Side-chain preferences of a minibinder against a tRNA methyltransferase

A protein surface that mixes aromatic and aliphatic groups with charges of both signs poses a problem of balance, since a binder must cover the nonpolar parts without depriving the polar ones of partners. The site examined here, on the tRNA1(Val) (adenine(37)-N6)-methyltransferase of Peptoniphilaceae, was of this kind. All structures and binding outcomes below were computed predictions, not measurements.

Target sequence, possibly a single domain: MRRDYIPKNGMVIYQQKGLFAFSMDSVLLGAYAKPRGRTLDLGCGSGYLALMAAADADAVVALDREPEAAELVRKSAAANGIENIEAVTADLRDAAVGRFDVVLTNPPFFKDGIRNKAAKITAAKHLDDDMRWFFHAGRLTVPGGTVYGIVDIARFQDVIEDMNEGGLQLAHIRPVYWRGGEEARRLLFAAKKGGGRHLRMDRPLYIYEGTEYTREVAAYYGR

Starting binder, a helical protein of 65 residues: MYTKEELEIIRKALKFFYGDFSEEEVLEILNDDDAFYELRFAIDHLGRHDKELAKKALKVIYKYR

Here is the predicted structure of the unmutated complex.
């Protein structure tokens, strides 16, 4: 277990040895989302989103299938003096945790990266483990509540189908680009439980200009 | 193309956050855009822990980009 910190606010975050505690995707989602009321960090991992949400939510539940995730979250919350985070080890498909005003989720199952290469996980194995993630995000959301997520654009058609089955309707999206002149790689989204069919798309988010963060992303990361 | 010294710099940077990688795995990471940009993010964070390694790693990853 390694102790690290969140650059934006200096909070302590613990991570499992050999795994990075948070990603650029987590930073972007944390800046995009608007936690309130009861907030769920669904598939919380090391708990970056839960830690960032704690100041704006009344209560945070950090849920992950892996018991090690709950231990990391509890240790991080204690180190920061945060008392409104509850870590829960459960399968999202049958978790008895109530329903939430806001659900935050950065599921690793829909993205490739260093972590997946280190674990030698393939896209086919990710699909076998993803049993209707956004359907269950919808099930866990109160009427009028909001799910905030970030996903690989390549998987977004499956995500739309899944969320619609869970009673979620997209309300807002923001495409994310590594650099100008390239295809979008990620999509930030907000989906409303029982929402209307009025979708808005925000201006592009560019992470890099040349080899440096854009001004916007530098502000989110805390540079 | 990359020297052994250059690949060892990247291997050390990856080890700080992720764990050990073979030289073949380092090359795979450098040649995959998602992994490359994940590494780029990690190198920036590394600069708060080991400024000199981060500077060297940044130079290496942009050698052919």
């Amino acid at each position: 277990m390694r102790r690290d910190y969140i650059p934006k606010n200096g909070m302590v975050i613990y991570q499992q040895k050999g795994l990075f505690a948070f990603s650029m995707d987590s930073v972007l989602l944390g800046a995009y989302a608007k936690p309130r009321g009861r907030t769920l960090d669904l598939g919380c991992g090391s708990g970056y989103l839960a830690l960032m949400a704690a100041a704006d939510a009344d209560a945070v539940v950090a849920l992950d299938r892996e018991p090690e995730a709950a231990e990391l979250v509890r240790k991080s919350a204690a180190a920061n003096g945060i008392e409104n985070i509850e870590a829960v080890t459960a399968d999202l498909r049958d978790a008895a945790v109530g329903r939430f005003d806001v659900v935050l989720t950065n599921p690793p199952f829909f993205k490739d990266g260093i972590r997946n290469k280190a674990a030698k996980i393939t896209a086919a194995k990710h699909l076998d483990d993803d049993m209707r993630w956004f359907f269950h995000a919808g099930r866990l959301t109160v009427p009028g509540g909001t799910v905030y997520g970030i996903v690989d654009i390549a998987r977004f058609q499956d995500v739309i189908e899944d969320m619609n089955e869970g009673g979620l309707q997209l309300a807002h999206i923001r495409p994310v680009y590594w650099r100008g002149g390239e295809e979008a790689r990620r999509l930030l989204f907000a989906a409303k439980k029982g929402g209307g069919r009025h979708l808005r798309m925000d201006r592009p988010l560019y992470i890099y200009e040349g080899t440096e963060y854009t001004r916007e992303v530098a502000a989110y990361y805390g540079r | 193309m990359y020297t052994k010294e250059e690949l060892e710099i990247i291997r050390k940077a990856l080890k700080f956050f992720y764990g050990d990688f073979s030289e073949e795995e380092v090359l795979e990471i450098l040649n995959d855009d998602d992994a490359f940009y994940e590494l780029r993010f990690a190198i920036d964070h590394l600069g708060r822990h080991d400024k000199e390694l981060a500077k060297k790693a940044l130079k290496v990853i942009y050698k052919y980009r």

Each variant was made from the running best, initially the starting binder, and its mutations were carried forward only if it ranked higher.

With asparagine in place of Tyr18, in helix 1, the binder ranked below the running best in predicted binding. The tyrosine had rested against the target's Phe20 and Ile114, whereas asparagine only grazed target Lys17 and Gly18. A short amide was probably a poor cover for the two hydrophobic side chains.

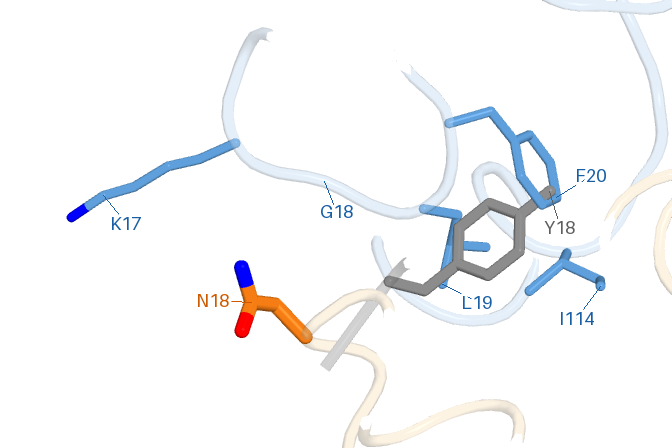
Asparagine (orange) in place of Tyr18 (gray), with target Lys17, Gly18, Phe20 and Ile114 (blue). The close-ups each come from a single predicted structure, whose polar contacts are dashed; the description keeps to bonds found in a majority of the models.

Introducing phenylalanine in place of Arg48, in helix 3, gave an improvement in predicted binding. Arginine had touched target Tyr5 and Pro7 and hydrogen-bonded to the backbone of Gly222; the ring lay against target Pro7, Tyr221 and Arg223. An uncharged aromatic plausibly suited this patch of rings, which already held a positive charge. The mutation was kept.

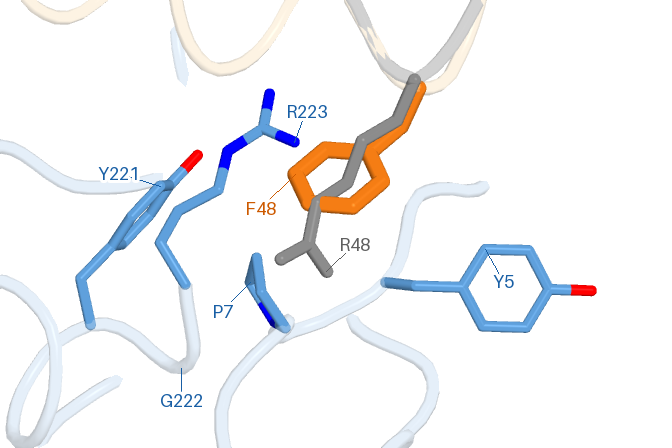
Phenylalanine in place of Arg48, with target Tyr5, Pro7, Tyr221, Gly222 and Arg223.

For the variant with glutamate in place of Asp34, leucine in place of Glu38 and arginine in place of Phe48, all in helix 3, computed binding strength shrank sharply. Position 34 kept its salt bridge to target Arg186. Leucine met target Ile121 but lacked Glu38's hydrogen bond to the backbone of target Ile114, and arginine retained only Pro7 of the ring's partners. Either loss could have contributed.

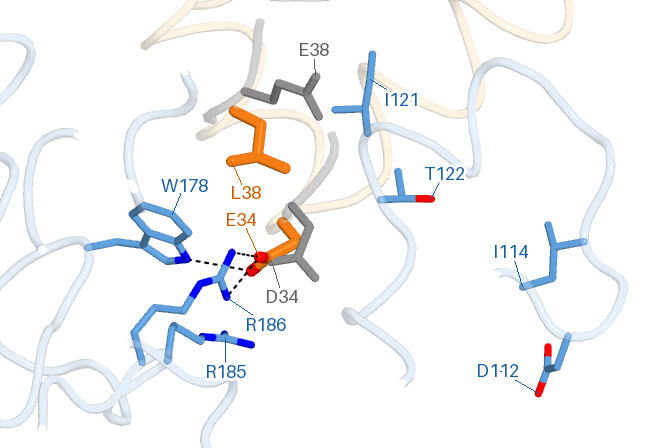
Glutamate in place of Asp34 and leucine in place of Glu38, with target Ile114, Ile121 and Arg186.

With methionine in place of Glu25, phenylalanine in place of Ile29 and glutamate in place of Phe48, the binder was predicted to rank far below the running best. In helix 2, position 25 exchanged target Ala118 for Thr122, while position 29 kept target Ile114 and added Lys117. Glutamate at 48 merely brushed target Arg223, making lost aromatic packing a plausible cause, though it was not isolated.

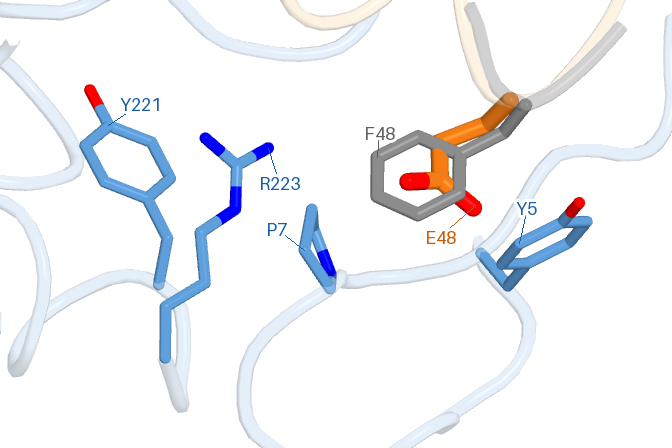
Glutamate in place of Phe48, with target Tyr5, Pro7, Tyr221 and Arg223.

Introducing histidine in place of Arg40 and tyrosine in place of Phe48, both in helix 3, brought an improvement in modelled binding. Histidine preserved the contact with target Tyr208 and the hydrogen bond to the backbone of Thr211, and also packed against that threonine. Tyrosine kept a ring against target Pro7 and Tyr221. Neither mutation could be credited alone, and both were carried forward.

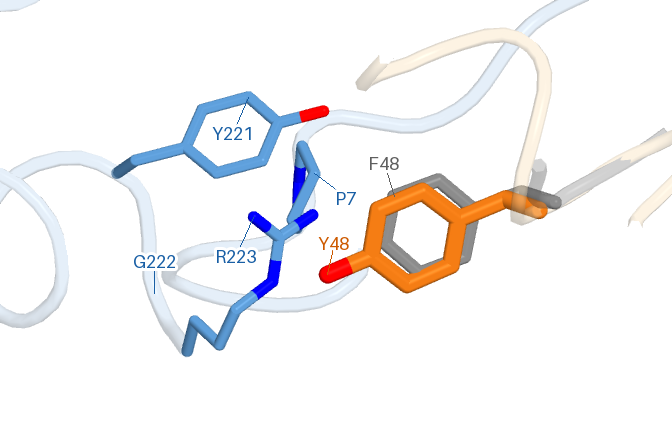
Tyrosine in place of Phe48, with target Pro7, Tyr221, Gly222 and Arg223.

For the variant with valine in place of Ala35 and leucine in place of Phe41, predicted binding strength fell steeply, and the binder could not be placed reliably. Ala35 had touched target Gly113, while Phe41, midway along helix 3, had nestled among target Phe20, Phe22, Ser23, Met24, Val27 and Tyr221. Leucine may have underfilled that pocket, or valine may have crowded the target loop.

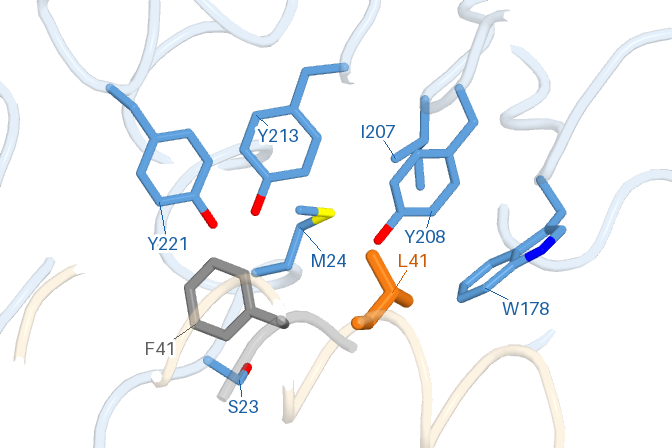
Leucine in place of Phe41, with target Ser23, Met24, Tyr213 and Tyr221.

With glutamate in place of Ile29 and aspartate in place of Glu38, the binder ranked far below the running best in computed binding. Aspartate still hydrogen-bonded to the backbone of target Ile114 but lost glutamate's salt bridge and hydrogen bond with target Arg115. Position 29 now set a charge against the hydrophobic Ile114. Both shorter reach and mismatched polarity may have mattered.

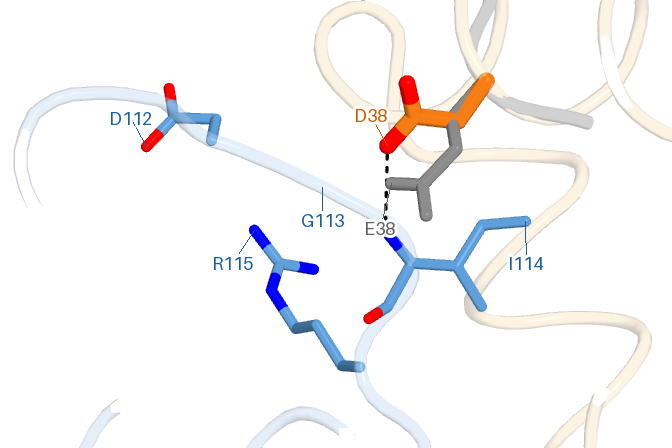
Aspartate in place of Glu38, with target Gly113, Ile114 and Arg115.

Introducing serine in place of Asp32, glutamate in place of Asp44 and leucine in place of Tyr62 produced a large decline in predicted binding. Loop position 32 remained peripheral, and position 62, in helix 4, still touched target Thr211. Glutamate at 44 kept the salt bridge to target Arg223 but lost the hydrogen bond to Tyr213, and the binder's His45 lost its bond to target Tyr221. These modest changes did not fully explain the fall.

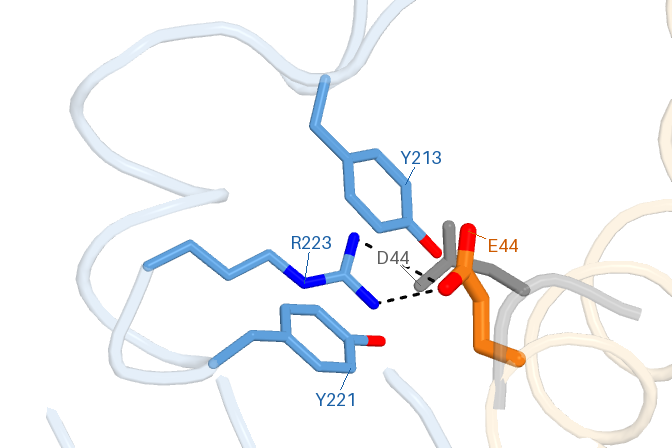
Glutamate in place of Asp44, with target Tyr213, Tyr221 and Arg223.

For the variant with aspartate in place of Glu38 and leucine in place of Phe41, expected binding strength shrank greatly, leaving no trustworthy model of the complex. Smaller side chains may have loosened both the hold on target Ile114 and Arg115 and the fit in the hydrophobic pocket. Each mutation had appeared in an earlier losing variant, but never alone.

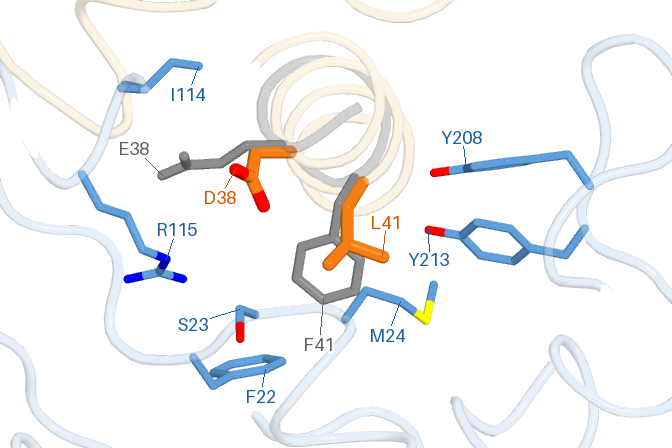
Leucine in place of Phe41 and aspartate in place of Glu38, laid onto the earlier design's pose, with target Phe22, Met24, Ile114 and Arg115.

With leucine in place of Tyr18, the binder was predicted to rank below the running best. Leucine kept target Phe20 and Ile114 and added Leu19, so local packing did not explain the result. Losses elsewhere may have counted, including the backbone hydrogen bond between binder Phe17 and target Leu19 and the salt bridge between binder Asp34 and target Arg186.

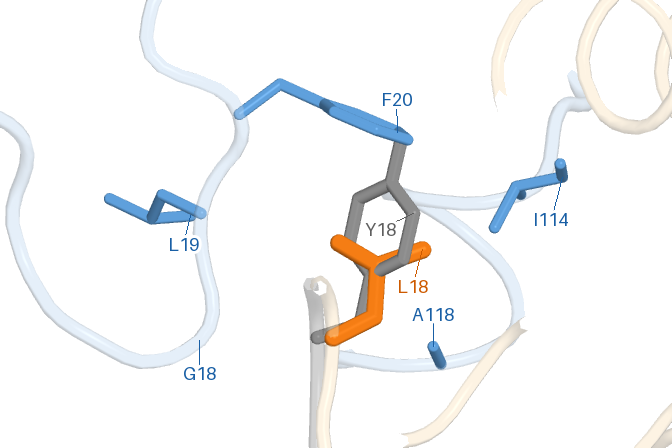
Leucine in place of Tyr18, with target Leu19, Phe20 and Ile114.

Introducing isoleucine in place of Ala35, phenylalanine in place of Glu38 and glutamate in place of His45 led to a severe decline in modelled binding, with the binder's placement uncertain. His45 had hydrogen-bonded to target Asp4 and Tyr221, and a glutamate would probably repel that aspartate. Phenylalanine could not reproduce Glu38's polar bonds, and isoleucine added bulk beside target Gly113. The three effects were inseparable.

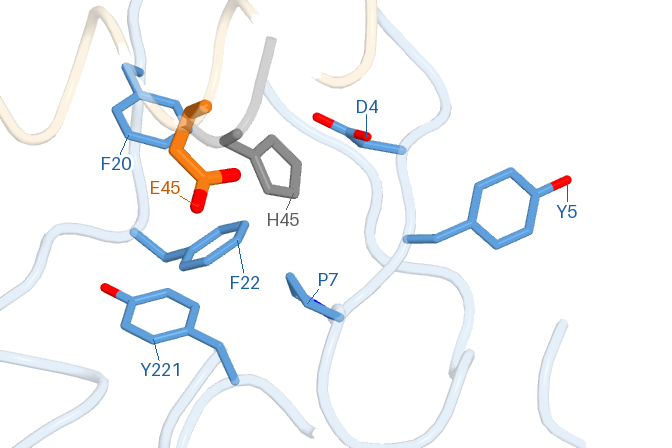
Glutamate in place of His45, with target Asp4, Pro7, Phe20, Phe22 and Tyr221.

For the variant with glycine in place of Tyr37, asparagine in place of His40 and isoleucine in place of Leu58, predicted binding strength dropped heavily, and no dependable bound arrangement emerged. Tyr37 had lain against target Trp178 and Tyr208 and hydrogen-bonded to Arg179. His40 had met target Tyr208 and Thr211, whereas Leu58 scarcely reached the target. Removing both rings probably cost packing, and glycine may also have destabilized helix 3.

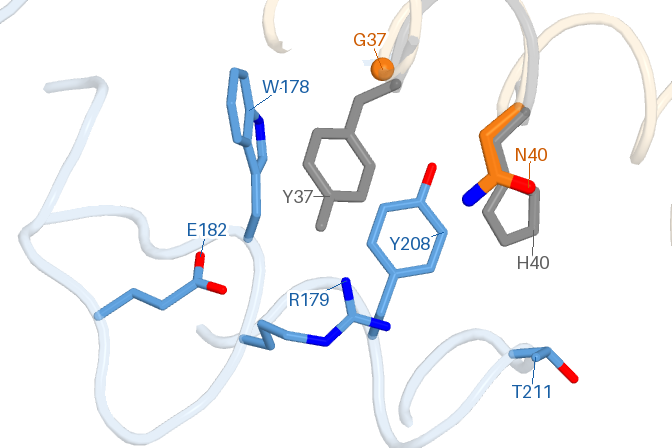
Glycine in place of Tyr37 and asparagine in place of His40, laid onto the earlier design's pose, with target Trp178, Arg179, Tyr208 and Thr211.

With leucine in place of Tyr18 and tyrosine in place of both Asp44 and His49, the binder ranked above the running best in predicted binding. Tyr44 gave up aspartate's salt bridge and hydrogen bond but spread across target Tyr213, Tyr221 and Arg223, bonding to that arginine through its backbone. Tyr49 retained the hydrogen bond to target Asp4, packed against Asp4 and Tyr5, and bonded to the latter's backbone. Leu18 again touched target Leu19, Phe20 and Ile114, with its backbone now bonded to Arg115. Since leucine alone had been unfavorable, the gain probably depended on one or both tyrosines. All three mutations were kept.

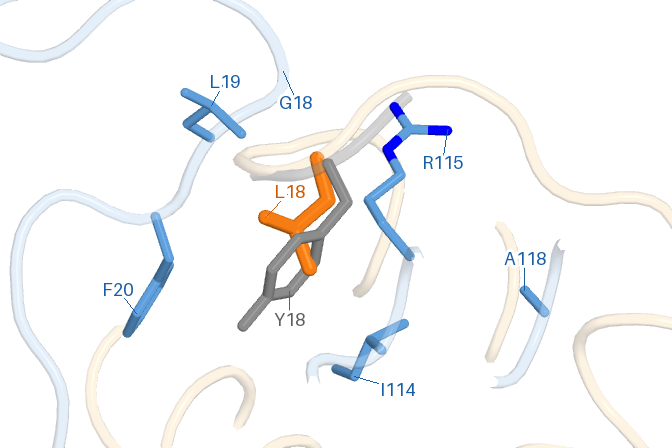
Leucine in place of Tyr18, with target Leu19, Phe20, Ile114 and Arg115.

Introducing asparagine in place of Phe17 and lysine in place of Tyr62 gave a decline in computed binding. Asparagine traded packing against target Phe20 for a hydrogen bond to Arg2, while lysine still touched target Thr211. The new bond may not have repaid the lost aromatic contact, although binder Asp32 also lost a salt bridge to target Lys117.

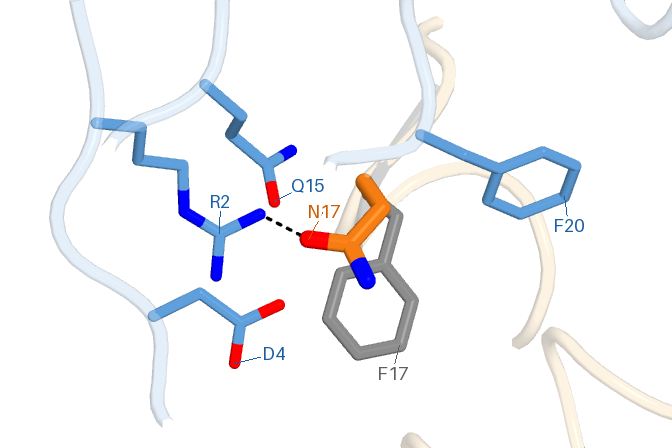
Asparagine in place of Phe17, with target Arg2, Asp4, Gln15 and Phe20.

For the variant with aspartate in place of Glu24, predicted binding strength persisted at about the same level. Neither side chain at this helix 2 position made lasting contact with the target, and the charge was unchanged. The mutation was not retained.

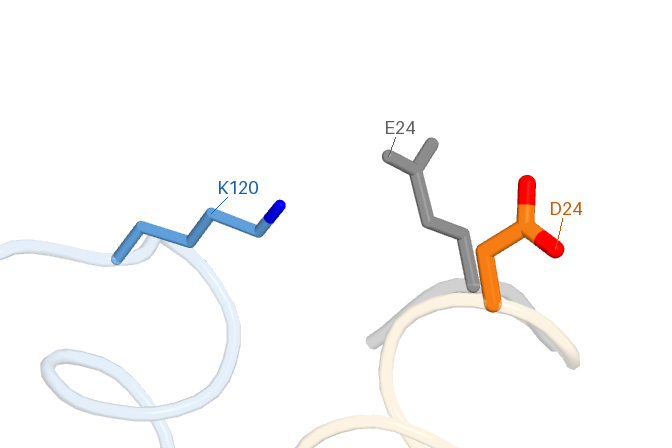
Aspartate in place of Glu24, with target Lys120.

The best design overall therefore carried Leu18, His40, Tyr44, Tyr48 and Tyr49. It ranked far above the starting binder in predicted binding, with a confidently modelled interface.

Final sequence: MYTKEELEIIRKALKFFLGDFSEEEVLEILNDDDAFYELHFAIYHLGYYDKELAKKALKVIYKYR

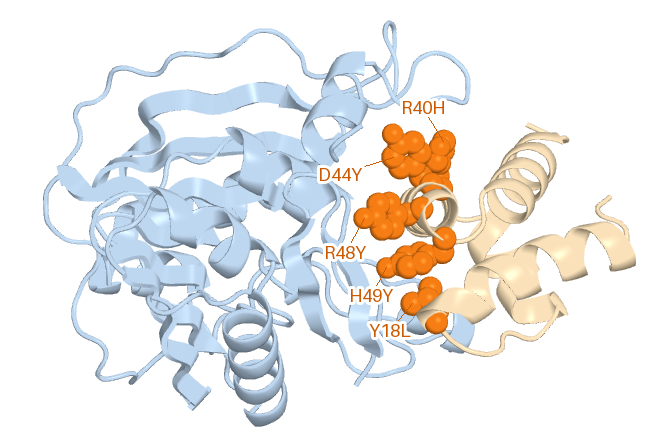
The final complex, with the target pale blue, the binder pale orange and the side chains that differ from the start as orange spheres.

Taken together, the predictions favored a largely aromatic face on binder helix 3. Phe41 occupied the pocket around target Phe20, Phe22 and Met24, Tyr37 lay beside target Trp178, and His40 and Tyr44 met the target's C-terminal tyrosines. Rings at 48 and 49 covered the stretch from target Asp4 to Pro7. The favored designs also kept polar anchors: Glu38 at the backbone of target Ile114, His45 between target Asp4 and Tyr221, and Asp34 opposite target Arg186. Hydrophobic side chains at binder positions 17, 18 and 29 covered target Phe20 and Ile114.

The predictions disfavored small polar residues at 17 and 18, charges at 48, acids at 29 and 45, a shortened or nonpolar side chain at 38, and removal of the rings at 37 and 41. Among the interface positions, only 18 and 48 were mutated singly, so the other preferences remained inferences from combined mutations and modelled contacts.